Minibinder mutants against a DUF3368 domain-containing protein

The target is an archaeal DUF3368 domain-containing protein: MIVADTSALVSLASIDLLETFLSEFDVHTTDTVIQELEETASYDDRHGDAAQAVLNNSDRIPTHSAPESFTSSRVDRGEGSCAGIANEEGAEFLITDDLRALPELQMVTDSQVAISPIVLKALVQRDVLEQEEAVERLNELAEQRDWLGAPIYRRAKSLLD

The starting minibinder is: MSKLERDLLQGLEEIDNAKTRQEALAVRRKYAEYFLMAPRSASPRARELEDRLQREIKEKLSQ

Predicted structure:
Amino acid sequence: MIVADTSALVSLASIDLLETFLSEFDVHTTDTVIQELEETASYDDRHGDAAQAVLNNSDRIPTHSAPESFTSSRVDRGEGSCAGIANEEGAEFLITDDLRALPELQMVTDSQVAISPIVLKALVQRDVLEQEEAVERLNELAEQRDWLGAPIYRRAKSLLD
Amino acid sequence: MSKLERDLLQGLEEIDNAKTRQEALAVRRKYAEYFLMAPRSASPRARELEDRLQREIKEKLSQ
């Protein structure tokens, strides 16, 4: 079981891997994340389009009422709600692309906290993607999210090695 | 026996020997990527060991 936050779902939608992700894994999220996706989808840009793609598939994503959630200067309500559900449901993974929040999320959840490129690695290992295709999708994601030269891109490349 | 099968058998031994919730959580963390990464071409035995390991970890954590 995977719990995915807004950033992770938008990332995978932006590289046309959302439906594949939902087909390969048991993916859950929170009502807080759905609200964030609705707000994000109101923007007329690529990020809003990706959020709308997630919402168009929301019937395939079990959505939980957020329990009392941890928040901090690094962890927002959507991320904290995902950590809460991951603990309550016993998820193996919580996936987020907020690298700044990741250490605090790992301290408050029993789940393994990872960035969305771990899904690319998993799809290669599961024989769903070729390695070269996974690298191409990572580079597309990095361009769209402006990751080039950022620490998250270096971590993502390390995952695919 | 494959490396995957050998690792999953070790995981079954580790979860059987886990005496605390913290030890069981450590086993889950150590083997979490195997559950995410298991290839579709894995043998029926490797799939059985994976399913068993996931089940035993969940049982230990629910106690």

All structures and binding effects here are computed, not measured, and may be mistaken.

Mutating leucine 25 to serine, glutamate 33 to aspartate and arginine 40 to aspartate in the template (the best design so far, initially the starting one) is predicted to be very unfavorable to binding. In the template, Leu25 rests on target Asp110 and Arg40 pairs with target Glu24. The mutant has no reliable pose, but Asp40 could repel that glutamate.

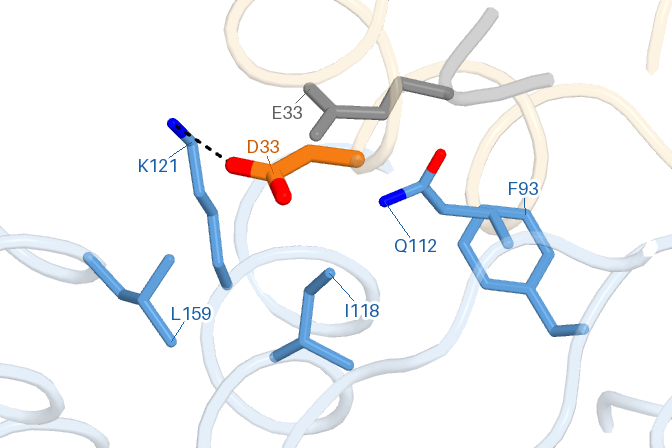
Glutamate 33 to aspartate near target Phe93, Gln112, Ile118 and Lys121, with the old side chain gray, the new one orange and target residues blue. These views use one predicted model apiece and draw its polar contacts as dashes; a bond that most other predictions lack is treated as absent in the text.

Binding after changing arginine 29 to histidine, glutamate 33 to glutamine and proline 39 to tyrosine is predicted to be much weaker. Binder Arg29 hydrogen-bonds to the backbone of target Thr109, while the other two only graze the target. Histidine may lack the reach for that bond, though the mutant's placement is uncertain.

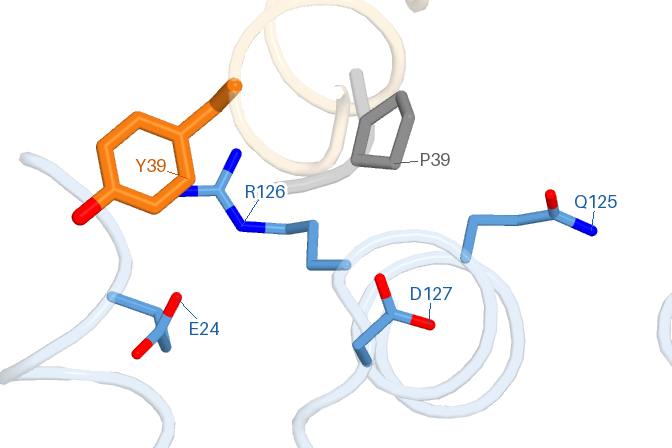
Proline 39 to tyrosine, overlaid on the template's pose near target Gln125, Arg126 and Asp127.

The alanine 32 to isoleucine mutation compromises predicted affinity. Ala32, in the binder's second helix, lies against target Phe93. No dependable structure results, but a branched side chain plausibly needs more room than this aromatic ring leaves.

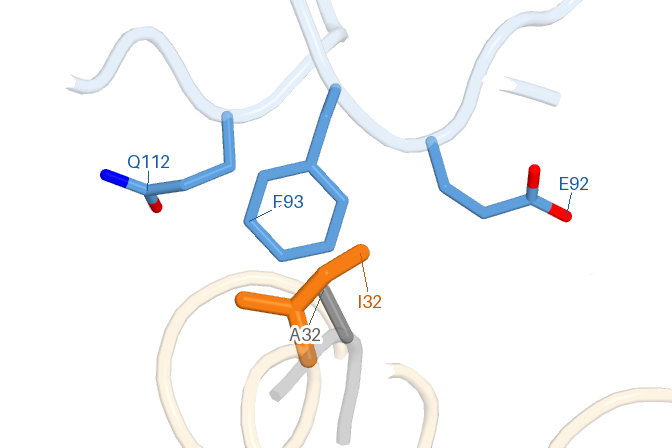
Alanine 32 to isoleucine beside target Glu92, Phe93 and Gln112.

With glutamate 33 to aspartate, leucine 36 to glutamine and serine 41 to alanine, the mutant's computed affinity falls sharply. Binder Leu36 normally nestles among target Phe25, Phe93, Ile118 and Ala122. A polar amide should suit that hydrophobic patch poorly, although the new contacts are unknown and the other mutations may contribute.

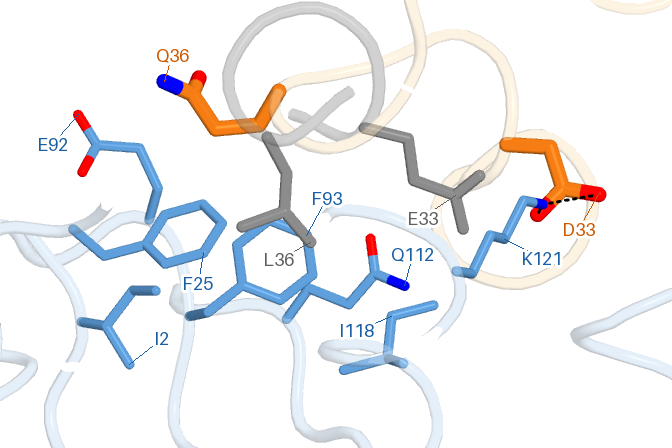
Leucine 36 to glutamine and glutamate 33 to aspartate near target Phe25, Phe93 and Ile118.

Placing arginine 28 to alanine, methionine 37 to glutamine and arginine 40 to serine in the template seems unfavorable to modelled binding. The original residues respectively hydrogen-bond to the target backbone at Gly90 and Asp110, cover the target helix from Ile118 to Gln125, and pair with target Glu24. With no settled pose, the loss cannot be assigned to any one change.

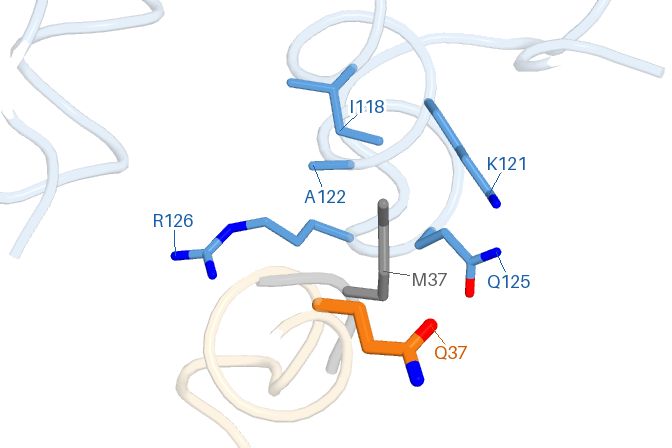
Methionine 37 to glutamine beside target Ile118, Lys121, Ala122 and Gln125.

After arginine 29 to histidine, alanine 32 to isoleucine and arginine 40 to isoleucine, expected binding is far weaker. The complex is not reliably modelled. Isoleucine at binder position 32 is already costly alone, and removing the arginines that reach target Thr109 and Glu24 probably adds to the penalty.

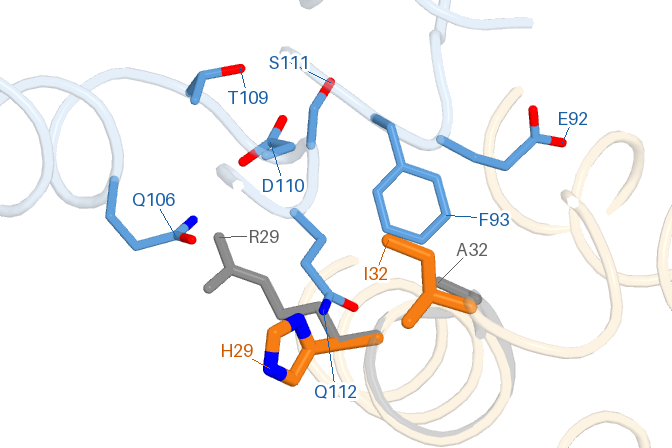
Alanine 32 to isoleucine and arginine 29 to histidine, overlaid on the template's pose near target Phe93 and Thr109.

Together, arginine 29 to lysine, methionine 37 to glutamate and arginine 40 to histidine severely compromise computed affinity. Both binder arginines make polar contacts, and Met37 touches target Ile118 and Ala122, nonpolar neighbors that would compensate a carboxylate poorly for lost water. This remains an inference, as the mutant lacks a trustworthy pose.

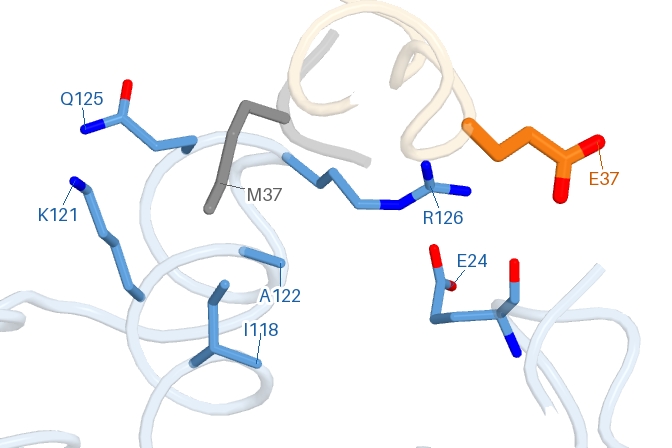
Methionine 37 to glutamate, overlaid on the template's pose near target Ile118, Lys121 and Ala122.

For the mutant with arginine 21 to valine, arginine 28 to histidine and arginine 40 to methionine, predicted affinity drops steeply. Template Arg21 and Arg40 form salt bridges with target Asp110 and Glu24, while its Arg28 bonds to the target backbone. The new arrangement is unclear, but less positive charge probably suits this acidic surface badly.

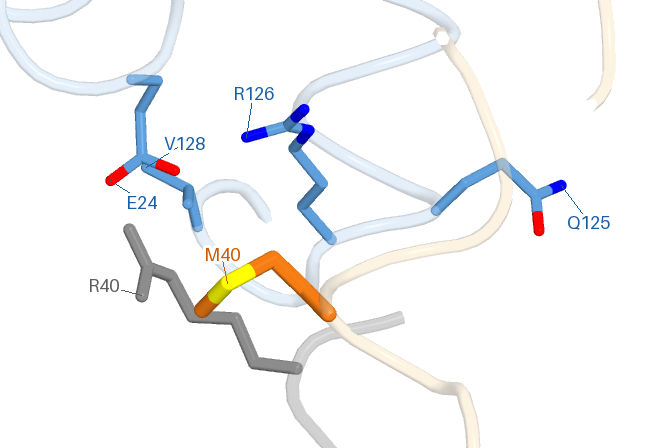
Arginine 40 to methionine near target Glu24, Gln125 and Arg126.

Arginine 29 to leucine, placed alone in the template, appears unfavorable to predicted binding. A leucine side chain cannot donate arginine's hydrogen bond to the backbone of target Thr109. That is a reasonable explanation, though no firm pose confirms it.

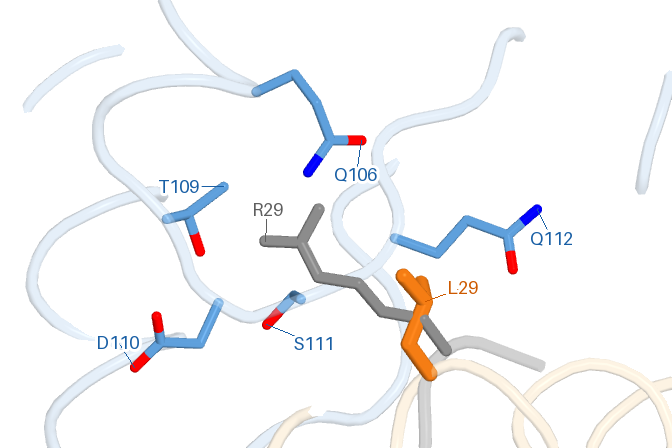
Arginine 29 to leucine near target Gln106, Thr109 and Asp110.

Binding after leucine 25 to asparagine, glutamate 33 to leucine and glutamine 54 to lysine is computed to be about the same. Binder Asn25 keeps the contact with target Asp110, now joined by packing from binder Arg28. Leucine at 33 settles against target Phe93, while lysine at 54, like glutamine, only brushes target Glu92. The added packing brings no clear benefit, and the starting design remains the template.

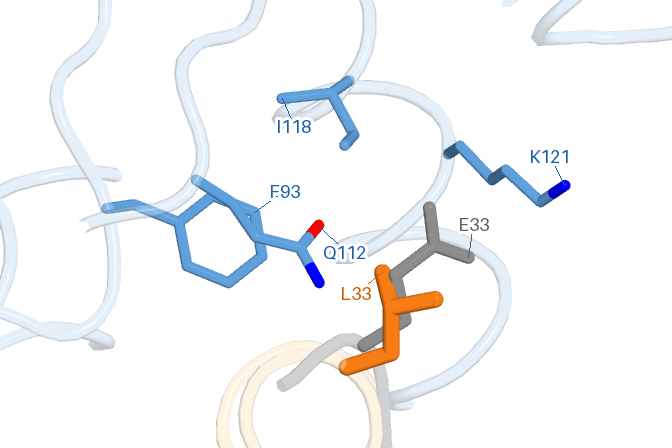
Glutamate 33 to leucine near target Phe93, Gln112 and Ile118.

Mutating arginine 28 to valine, alanine 32 to leucine and phenylalanine 35 to glutamine compromises expected affinity. The original residues all meet the target stretch from Gly90 to Phe93. Although the mutant cannot be placed with confidence, valine lacks arginine's hydrogen-bonding groups and leucine may crowd target Phe93.

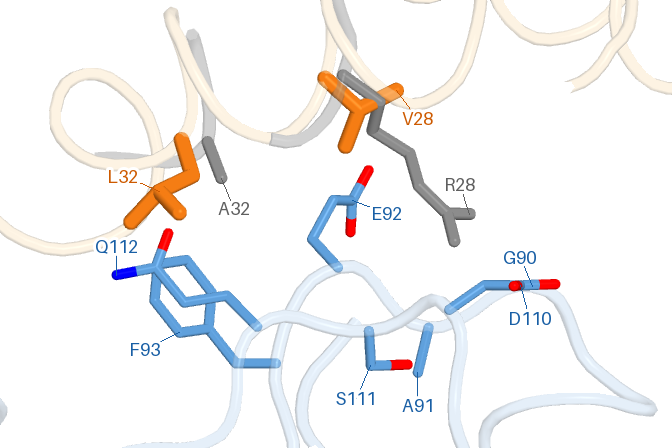
Arginine 28 to valine and alanine 32 to leucine, overlaid on the template's pose near target Gly90, Phe93 and Asp110.

The glutamine 54 to arginine mutant's predicted affinity increases. From the binder's third helix, glutamine hardly reaches target Glu92, whereas arginine lies against it and forms a salt bridge. Lysine made no such bridge in its triple mutant, so arginine's reach and broad charged group may matter beyond charge alone. Binder Ala32, Glu33 and Ala38 also gain contacts with target Glu92, Gln112 and Arg126 respectively, while binder Arg40 loses its salt bridge. This mutant becomes the template.

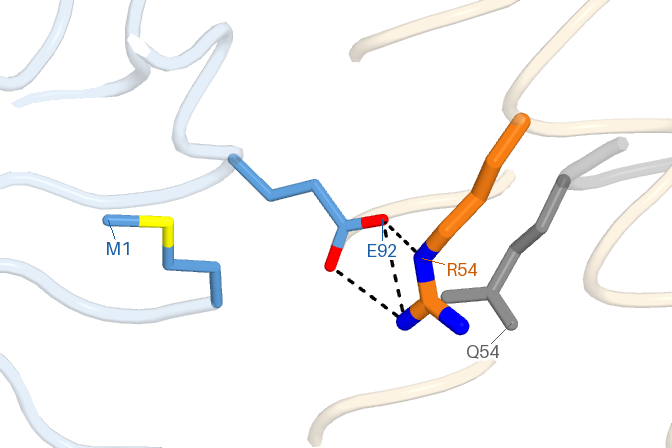
Glutamine 54 to arginine beside target Met1 and Glu92.

In this template, arginine 28 to tyrosine, alanine 32 to tyrosine and alanine 38 to tryptophan look highly unfavorable to computed binding. Beforehand, binder Arg28 bonds to the backbone of target Gly90 and Ala91, binder Ala32 fits against target Glu92 and Phe93, and the backbone of binder Ala38 bonds to target Arg126. Bulky rings may prevent this close approach, but no credible pose emerges.

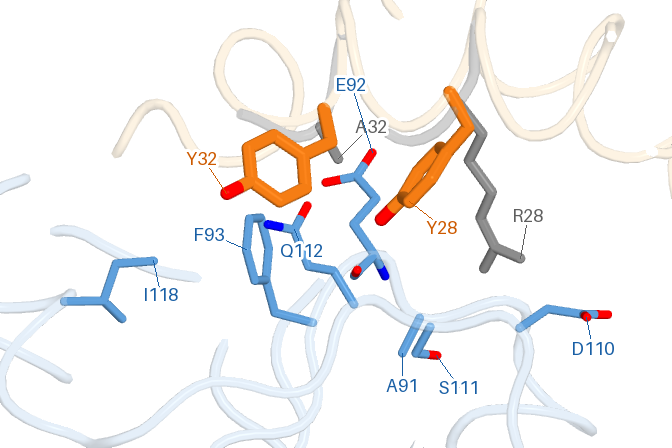
Arginine 28 to tyrosine and alanine 32 to tyrosine, overlaid on the template's pose near target Ala91, Glu92 and Phe93.

Binding after lysine 19 to serine, arginine 28 to lysine and phenylalanine 35 to leucine is predicted to be stronger. Binder Lys28 keeps the bonds to target Gly90 and Ala91 and adds packing against target Asp110, while binder Arg40 now touches target Glu24. Binder position 35 loses a backbone hydrogen bond to target Arg126, and position 19 has no lasting contact either way. No single mutation can take the credit, and all three enter the template.

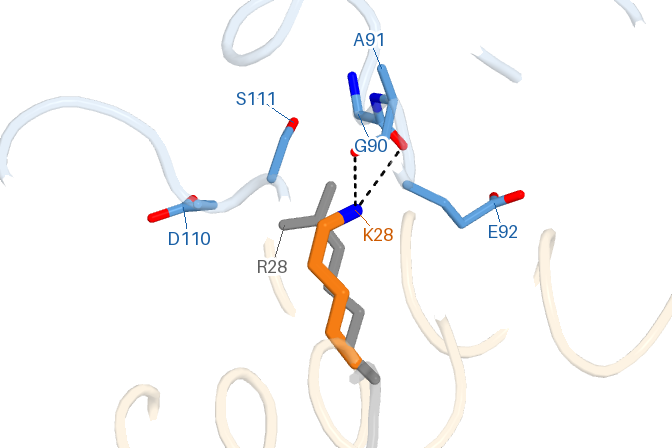
Arginine 28 to lysine near target Gly90, Ala91 and Asp110.

The combination of arginine 29 to aspartate, alanine 32 to glutamate and leucine 36 to arginine greatly compromises modelled affinity. The template's residues contact target Gln112, Glu92 and the hydrophobic patch around Phe93. The resulting geometry is uncertain, but new acids near an acidic surface and a charge in that patch are both likely liabilities.

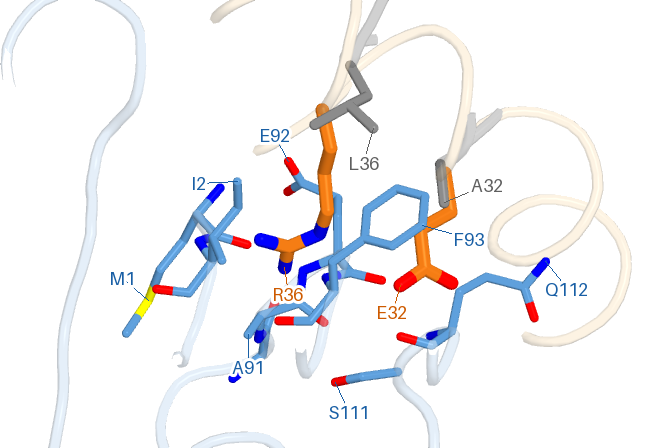
Leucine 36 to arginine and alanine 32 to glutamate, overlaid on the template's pose near target Ile2, Glu92 and Phe93.

With lysine 28 to arginine, alanine 38 to leucine and arginine 54 to glutamine, the mutant's expected affinity decreases greatly. Binder Arg28 still bonds to the target backbone, but binder Leu38 loses alanine's backbone bond to target Arg126. Target Glu92 loses both its salt bridge and its contact with binder Ala32. Undoing the favorable change at binder position 54 probably explains part of the decline.

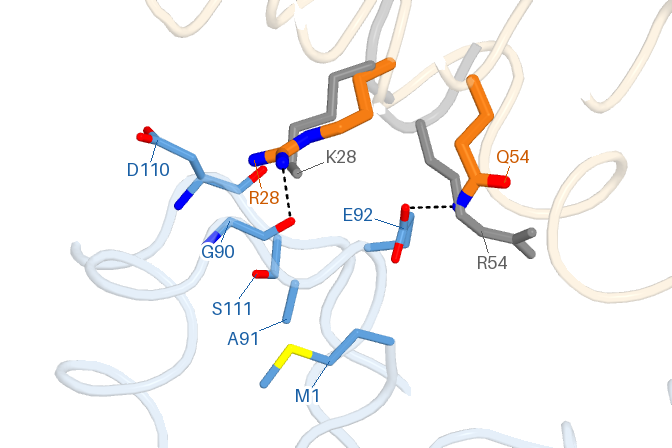
Lysine 28 to arginine and arginine 54 to glutamine near target Gly90, Glu92 and Asp110.

Leucine 36 to aspartate, on its own in the template, is predicted to be very unfavorable to binding. The aspartate touches target Met1, Glu92 and Phe93 but gives up leucine's contacts with target Phe25, Ile118 and Ala122. Binder Met37 also slips off target Lys121 and Gln125. Lost hydrophobic packing and repulsion from target Glu92 apparently outweigh new hydrogen bonds to the target backbone.

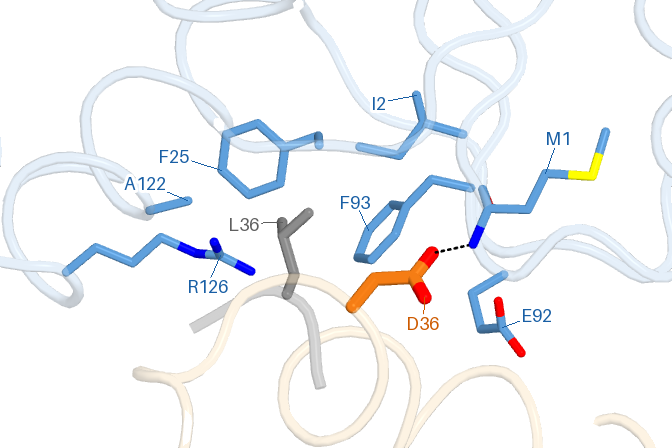
Leucine 36 to aspartate among target Met1, Phe25, Glu92 and Phe93.

After leucine 25 to isoleucine, leucine 35 to phenylalanine and alanine 38 to serine, computed binding is stronger. Binder Ile25 stays against target Asp110, and the restored phenylalanine leans on target Glu92. Binder Arg29 and Met37 gain contacts with target Gln106 and Ile118 respectively. These gains may offset the loss of binder position 38's backbone bond to target Arg126 and of binder Arg40's packing against target Glu24. All three mutations are kept.

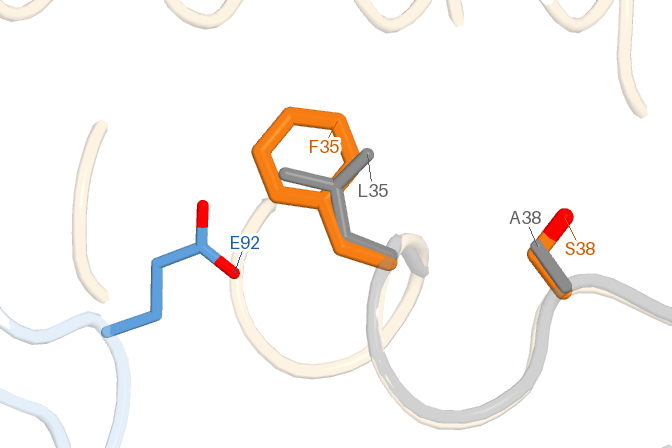
Leucine 35 to phenylalanine and alanine 38 to serine, shown with target Glu92.

This mutant is the best overall and is predicted to bind far better than the start, with a confidently modelled interface. It differs from the start by Ser19, Ile25, Lys28, Ser38 and Arg54: MSKLERDLLQGLEEIDNASTRQEAIAVKRKYAEYFLMSPRSASPRARELEDRLRREIKEKLSQ

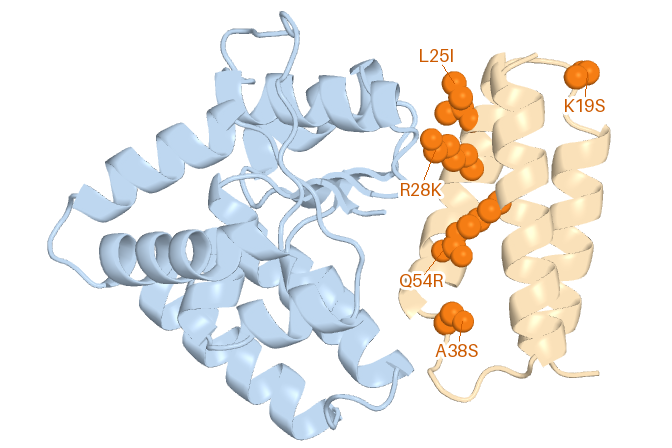
The whole final complex, with the target pale blue, the binder pale orange and side chains that differ from the start as orange spheres.

The predictions favor a hydrophobic center on the binder's second helix: leucine at 36 against target Ile2, Phe25, Phe93, Ile118 and Ala122, methionine at 37 along the adjoining target helix, and a small alanine at 32 against target Phe93. Around it they favor long, positive side chains. Binder Arg54, Arg21 and Arg40 pair with target Glu92, Asp110 and Glu24 in the final model, while binder Lys28 and Arg29 hydrogen-bond to the target backbone. Binder positions 25, 33 and 35 accept some variation, judging from combined mutations. The changes to avoid in the binder are bulk at 32, polar or charged residues at 36 and probably 37, and loss of the surrounding positive side chains.